Student: The target is rRNA small subunit methyltransferase H from Gammaproteobacteria, possibly just one domain of it. Where does our nanobody sit on it?

Target: MMENYKHTTVLLDEAVNGLNIRPDGIYIDGTFGRGGHSRLILSRLGAEGRLLAIDRDPQAIAVAQTIDDPRFSIVHGPFSQLAEYVGERNLTGKIDGILLESRRLFPAA

Starting nanobody: QLQLVESGGGLVQAGGSMRLSCAASRNINKYFMGWHRQAPGKQRELVAKIAATATKYADSVKGRFTISRDNTKNTVYLQMNSLKVEDTAVYYCAADQWWVRKTYWGQGTQVTVSS

Folding the sequences together gives this model.
């Protein structure tokens, strides 16, 4: 249990480190999930930074909506429509990085 | 529609302190809040900005001014210390959500710093 917790924390840090977050940058979290990556990204952003998260799962949206941070916004929909979400928010050409969930996890069994 | 009302301005001697308040007509938890100022004959300029907790200040006010917010009271503050004659201006409260292309402004409050 403790080792799995530590492993998850290390993978989370490594994924966000790969984005090279700038305090004033604008980033996409391609799958909000439970908000681990998003909260870590927000902790590295300054007052001018922005984060747009995406998730299809209504439960993820419900969790995301509890984040009272004006730098953060969530879209309920598929990642494949990213260009539309970005265009609607006048962010075309302004995205500094996109986090895509690509790691594999072994089944609990 | 979000309405913003500034208060706390007035006349103060150089070296003195003053606190401005901005009362919002509704919940501001998901808004960027800020203070701008406009001196006679000059363009309006950003003084201070606050997201949730992260802040940004104009170079001319760093170390002297502090922006803060109390979301439970829908209020934003600007504590101004070590005031200079150059700080004389109308101070405006502003609110925006980057994802919505509209900035809300208050009516402004005059701050006059005498030497």
């Amino acid at each position: 249990m403790m080792e799995n917790y530590k492993h998850t924390t290390v993978l989370l840090d490594e994924a966000v480190n790969g984005l090279n977050i700038r305090p004033d940058g604008i980033y996409i979290d391609g799958t909000f999930g439970r908000g681990g990556h998003s909260r870590l990204i927000l902790s590295r952003l300054g007052a001018e930074g922005r984060l747009l998260a995406i998730d299809r799962d209504p439960q993820a949206i419900a969790v995301a909506q509890t984040i009272d941070d004006p730098r953060f916004s969530i879209v309920h929909g598929p990642f494949s429509q990213l260009a539309e979400y970005v265009g609607e928010r006048n962010l075309t050409g302004k995205i500094d990085g996109i986090l895509l969930e690509s790691r594999r996890l072994f089944p609990a069994a | 529609q979000l309405q913003l009302v500034e208060s706390g301005g007035g006349l103060v001697q150089a070296g003195g302190s003053m606190r401005l308040s901005c009362a919002a007509s509704r919940n501001i938890n998901k808004y960027f809040m800020g203070w701008h100022r406009q001196a006679p004959g000059k363009q309006r300029e950003l003084v201070a900005k606050i997201a949730a907790t992260a802040t940004k200040y104009a170079d001319s006010v760093k170390g002297r001014f502090t922006i803060s917010r109390d979301n439970t009271k829908n209020t934003v503050y600007l504590q101004m210390n070590s005031l200079k004659v150059e700080d004389t201006a109308v101070y405006y409260c502003a609110a925006d959500q980057w994802w919505v292309r509209k900035t809300y402004w208050g009516q402004g409050t005059q701050v006059t710093v005498s030497s």

Tutor: It covers the target's loops around A47 and P70, along with neighbouring strand and helix residues. The site mixes acids (E48, D68, D69), arginines (R50, R71, R89) and nonpolar side chains. Every structure and every effect on binding here is computed rather than measured. Each mutant is compared with the parent sequence, meaning the best design so far.

Student: Good or bad for binding: Y31I?

Tutor: Neither good nor bad, by prediction. Tyrosine and isoleucine at this CDR1 position both merely graze the target's P70, so there seems little to gain or lose. The parent sequence keeps Y31.

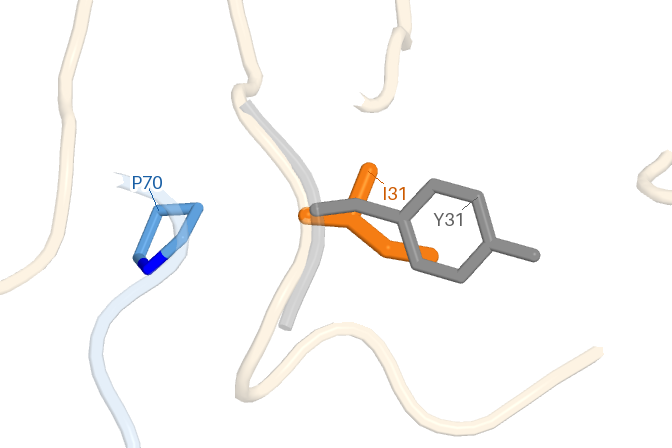
Y31I beside target P70, with the old side chain gray, the new one orange and the target blue. Each close-up shows one of several predicted models, with close polar atoms joined by dashes; some don't hold up in repeat predictions, and the text doesn't count them.

Student: True or false: the A51V mutant would outperform the parent sequence in binding the target.

Tutor: False, it is predicted to underperform badly. In CDR2, A51 rests against the target's P70 and R71, and valine adds A47. Binder W99 gains contacts too, but binder K30 loses its hydrogen bond to target Q65, and binder A52 leaves target D69. The extra bulk may shift the whole nanobody.

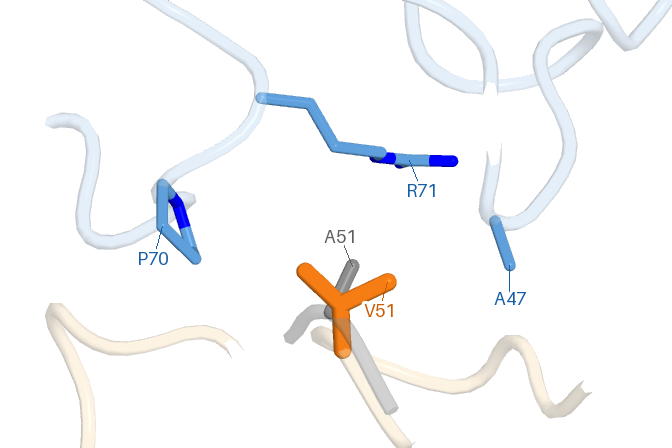
A51V with target A47, P70 and R71.

Student: Is K30V harmful or helpful?

Tutor: Very harmful, the prediction suggests. K30 in CDR1 donates a hydrogen bond to the backbone of target Q65. Valine's short, nonpolar side chain cannot do that, and the mutant has no reliable placement on the target.

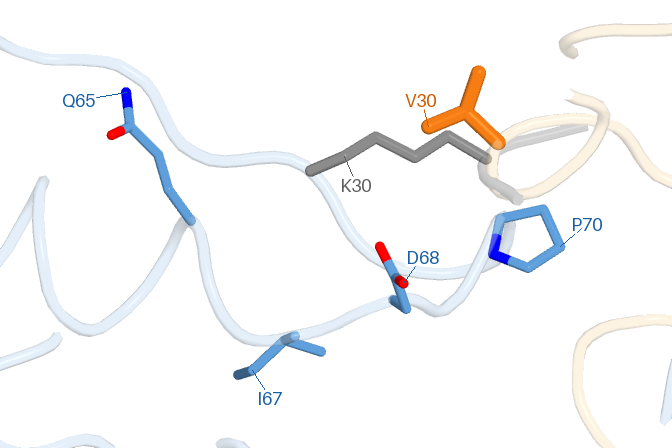
K30V with target Q65, I67, D68 and P70.

Student: After the F32T substitution, does binding go down?

Tutor: No, predicted binding goes up instead, and F32T is carried forward. The CDR1 phenylalanine lies against target R50, P70 and R71, whereas threonine only brushes P70. In exchange, binder K30 meets target D68, binder K49 and A51 reach target A47, and K49 is no longer near the like charge of target R50. Removing the ring probably lets its neighbours settle better.

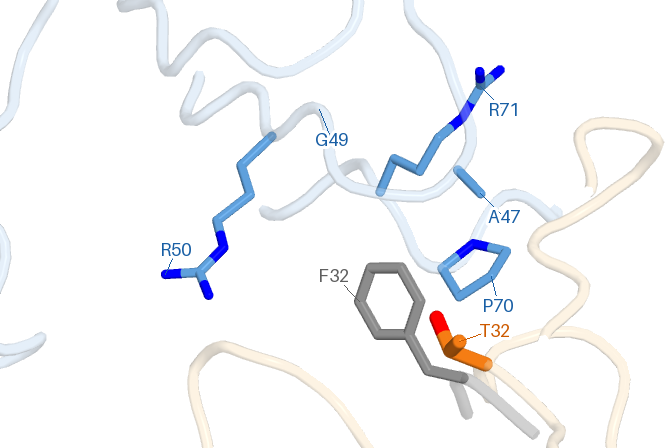
F32T with target A47, R50, P70 and R71.

Student: How does K30R look for binding?

Tutor: Poor; modelled binding deteriorates. Arginine keeps the hydrogen bond to the target's Q65 backbone and forms a salt bridge with D68, which lysine simply leans on. That looks attractive, so the contacts don't explain the loss.

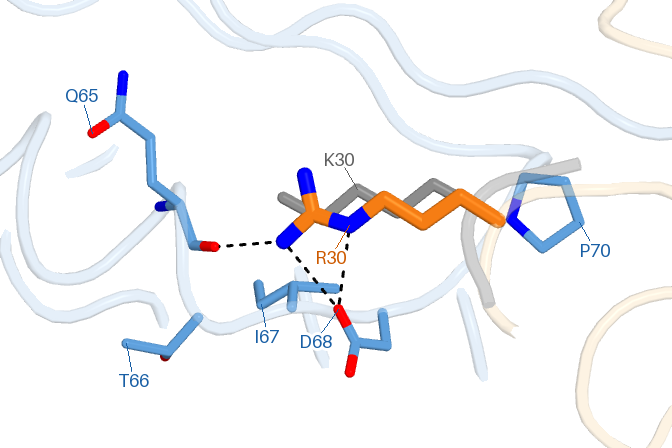
K30R with target Q65, T66 and D68.

Student: True or false: relative to the parent sequence, K30N would favor binding.

Tutor: False; it is expected to disfavor binding. Asparagine hydrogen-bonds to the backbone of target D69, giving up lysine's contacts with Q65 and D68. It is presumably too short to reach Q65, and the new bond seems an inadequate replacement.

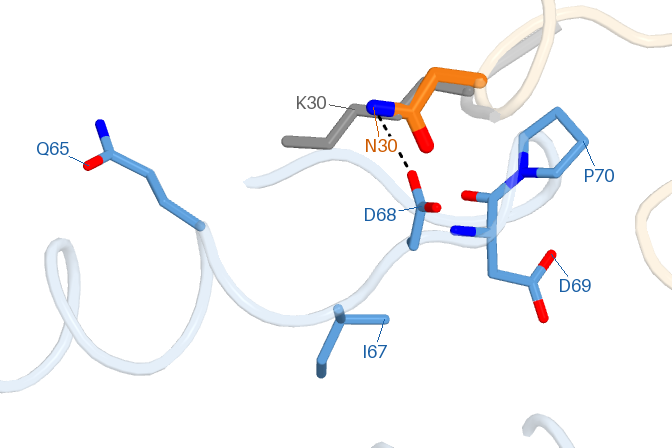
K30N with target Q65, D68 and D69.

Student: Good or bad for binding: W99S?

Tutor: Bad, according to the prediction. The broad ring of W99 in CDR3 lies against target S73 and R89, while serine scarcely reaches S73. The lost packing surface is the likely cost.

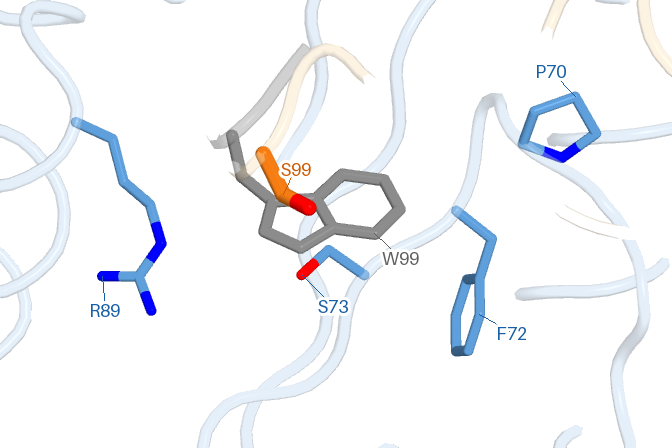
W99S with target P70, F72, S73 and R89.

Student: True or false: the A54L mutant would outperform the parent sequence.

Tutor: False, its computed binding falls far short. A54 in CDR2 fits against target G46 and A47. Leucine keeps both and reaches R71, but binder K49 loses its contact with target A47. A large side chain may prop CDR2 away from this loop.

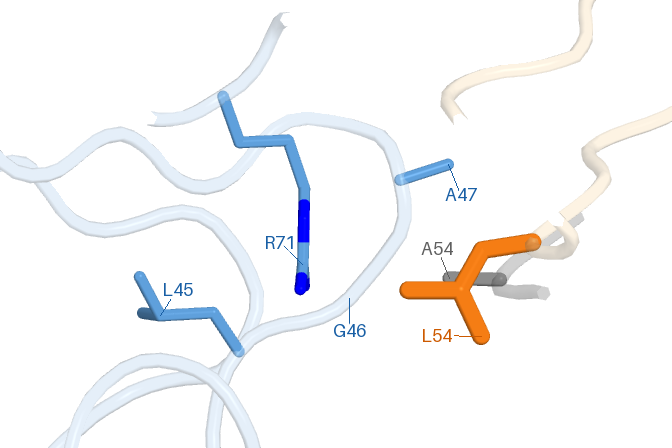
A54L with target L45, G46, A47 and R71.

Student: Is A52Y harmful or helpful?

Tutor: Neither, apparently: predicted binding is about level, so A52 stays. Both residues contact target D69, and the ring finds no new partner. This CDR2 position seems to have room for bulk without rewarding it.

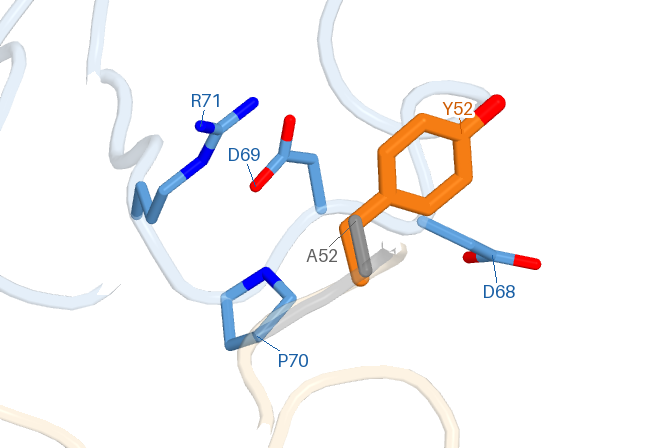
A52Y with target D68, D69, P70 and R71.

Student: After K30M, does binding go down?

Tutor: Yes, it drops sharply in the prediction. Methionine lies along target D68 and D69 but cannot supply lysine's hydrogen bond to Q65. Meanwhile binder W99 gains target P70, and binder W98 loses target L91. A long, flexible chain seems insufficient without the charged tip.

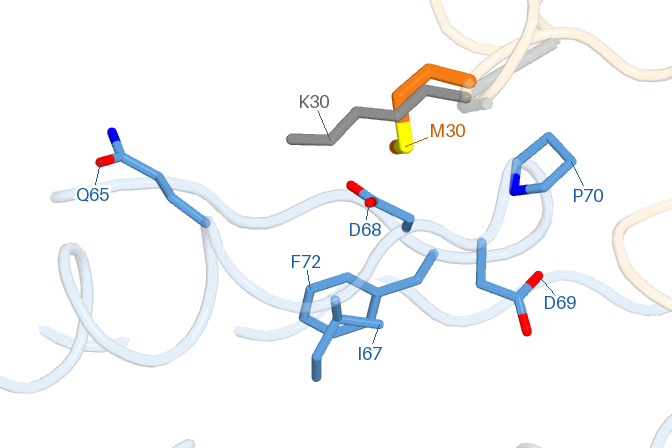
K30M with target Q65, D68, D69 and P70.

Student: How does V100A look for binding?

Tutor: Unremarkable, with computed binding essentially unchanged. Neither side chain makes a lasting contact with the target, although the position is in CDR3. The parent sequence keeps valine.

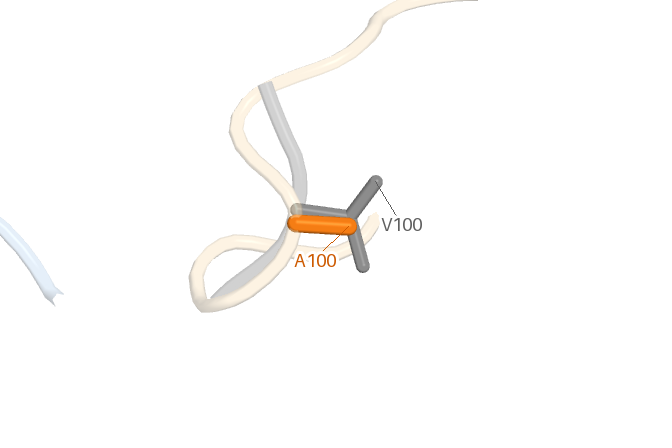
V100A, with no target residue near enough to draw.

Student: True or false: relative to the parent sequence, N29R would favor binding.

Tutor: False; predicted binding is about the same, and the substitution is not kept. N29 in CDR1 touches target D68 and hydrogen-bonds to it. Arginine keeps the touch and trades the hydrogen bond for a salt bridge, apparently an even exchange.

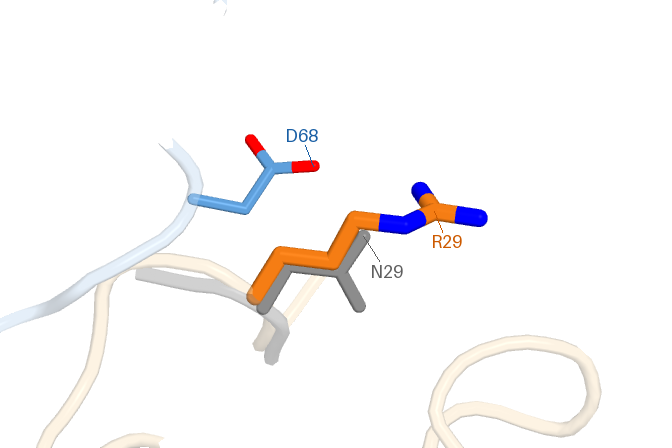
N29R beside target D68.

Student: Good or bad for binding: A52E?

Tutor: Very bad, as modelled. Alanine sits against target D69, whereas the glutamate mutant cannot be placed with confidence. Since tyrosine is tolerated here, repulsion from the target's D69 and nearby D68 is a likelier cause than size.

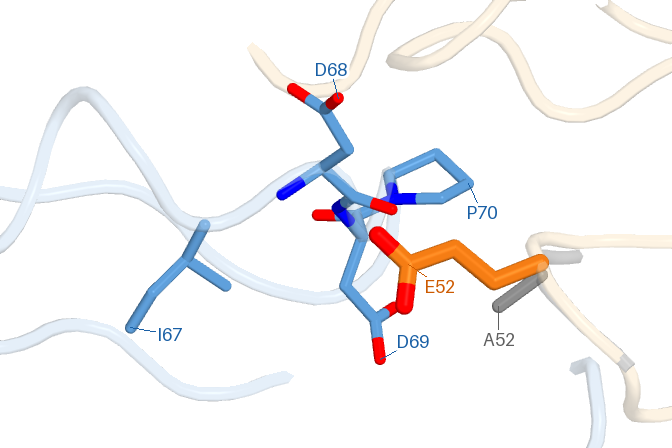
A52E laid onto the parent sequence's pose, with target I67, D68, D69 and P70.

Student: True or false: the T55P mutant would outperform the parent sequence.

Tutor: False, it is expected to do far worse. T55 only skims target A47, yet with proline no dependable binding arrangement emerges. So faint a contact doesn't account for that. Proline restricts the backbone and lacks an amide hydrogen, so it may distort CDR2.

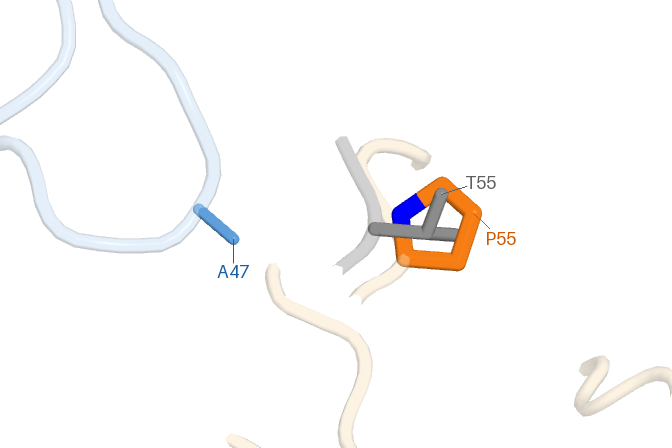
T55P beside target A47.

Student: Is K30L harmful or helpful?

Tutor: Very harmful to predicted binding. Leucine still touches target D68, but the hydrogen bond to Q65 is gone. As with valine and methionine, a nonpolar side chain seems unable to stand in for lysine.

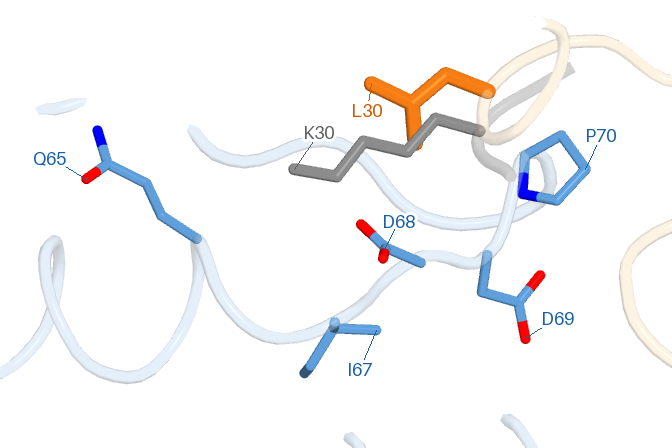
K30L with target Q65, I67 and D68.

Student: After A51S, does binding go down?

Tutor: Yes, it is predicted to fall steeply. Alanine's methyl group nestles against target A47 and R71, while the serine mutant finds no convincing position. Burying a hydroxyl without a partner may be costly. Together with valine's result, this suggests a spot that needs something both small and nonpolar.

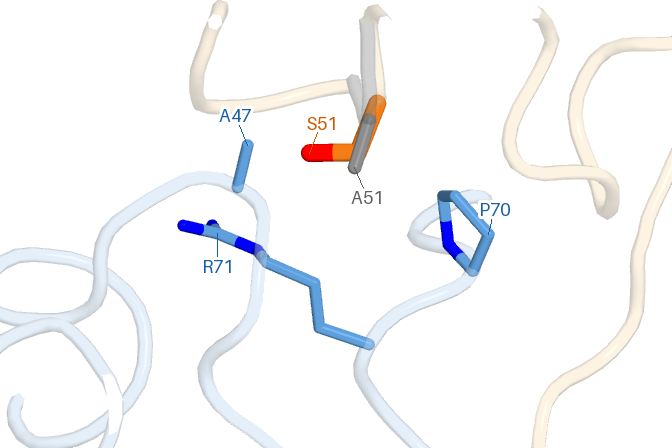
A51S with target A47, P70 and R71.

Student: How does N29L look for binding?

Tutor: Promising: modelled binding improves, and N29L joins the parent sequence. Leucine gives up asparagine's hydrogen bond to target D68 but still rests against that residue. The contacts alone don't explain the gain. Perhaps polar bonds here are worth little in competition with water, which would also fit arginine's tie, and leucine packs more snugly.

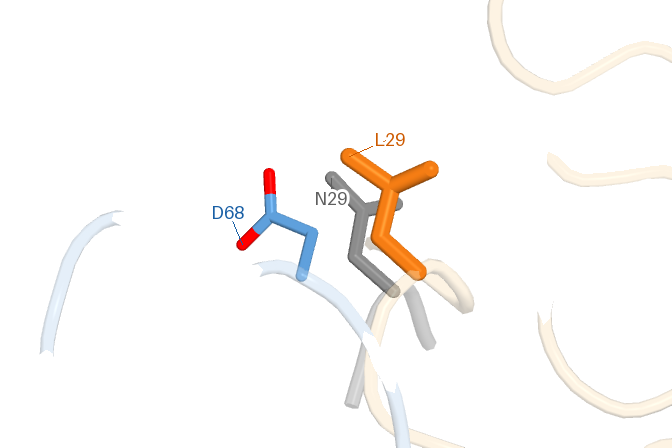
N29L beside target D68.

Student: True or false: relative to the parent sequence, W99F would favor binding.

Tutor: False; it would disfavor predicted binding. In the current parent sequence, W99 contacts target R50, L51, L52, R71, F72, S73 and R89, and hydrogen-bonds to the P70 backbone. Phenylalanine retains only S73, though binder W98 picks up target R71. The smaller ring, lacking tryptophan's NH, probably cannot fill the same space or anchor itself there.

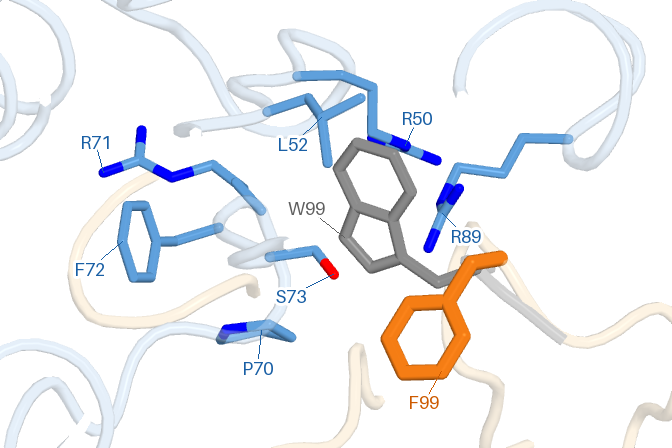
W99F with target R50, L52, P70, R71, F72, S73 and R89.

Student: Which design comes out best overall?

Tutor: N29L+F32T, whose predicted binding is far better than the starting nanobody's, with a confidently modelled interface.

Its sequence: QLQLVESGGGLVQAGGSMRLSCAASRNILKYTMGWHRQAPGKQRELVAKIAATATKYADSVKGRFTISRDNTKNTVYLQMNSLKVEDTAVYYCAADQWWVRKTYWGQGTQVTVSS

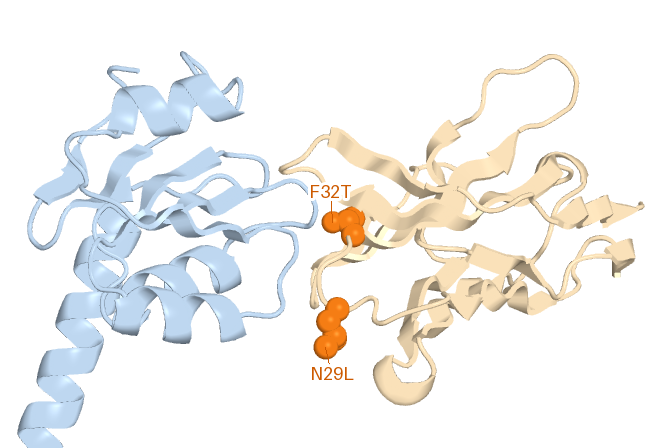
The final complex, with the target pale blue, the binder pale orange and the N29L+F32T side chains as orange spheres.

Student: What does this target want from a binder?

Tutor: In CDR1, the predictions favor lysine at 30, reaching the target's Q65 backbone and lying against D68. Every replacement tried does worse, the nonpolar ones most of all. They also favor leucine at 29 and threonine over phenylalanine at 32.

In CDR2, they favor alanines at 51 and 54, close against the target's loop around A47. Binder K49 and K56 form salt bridges with target E48, though no substitution tests them.

In CDR3, they favor tryptophan at 99 for its broad packing and hydrogen bond. Binder W98 rests on target R50 and L91, and binder R101 hydrogen-bonds to the target's R89 backbone, both also untested.

Binder positions 31 and 100 tolerate the substitutions tried, and 52 accepts tyrosine. The predictions argue against extra bulk at 51 or 54, a hydroxyl at 51, an acid at 52, proline at 55 and a smaller side chain at 99. An added contact or salt bridge is no guarantee of improvement here, so judge each substitution by how the rest of the interface settles around it.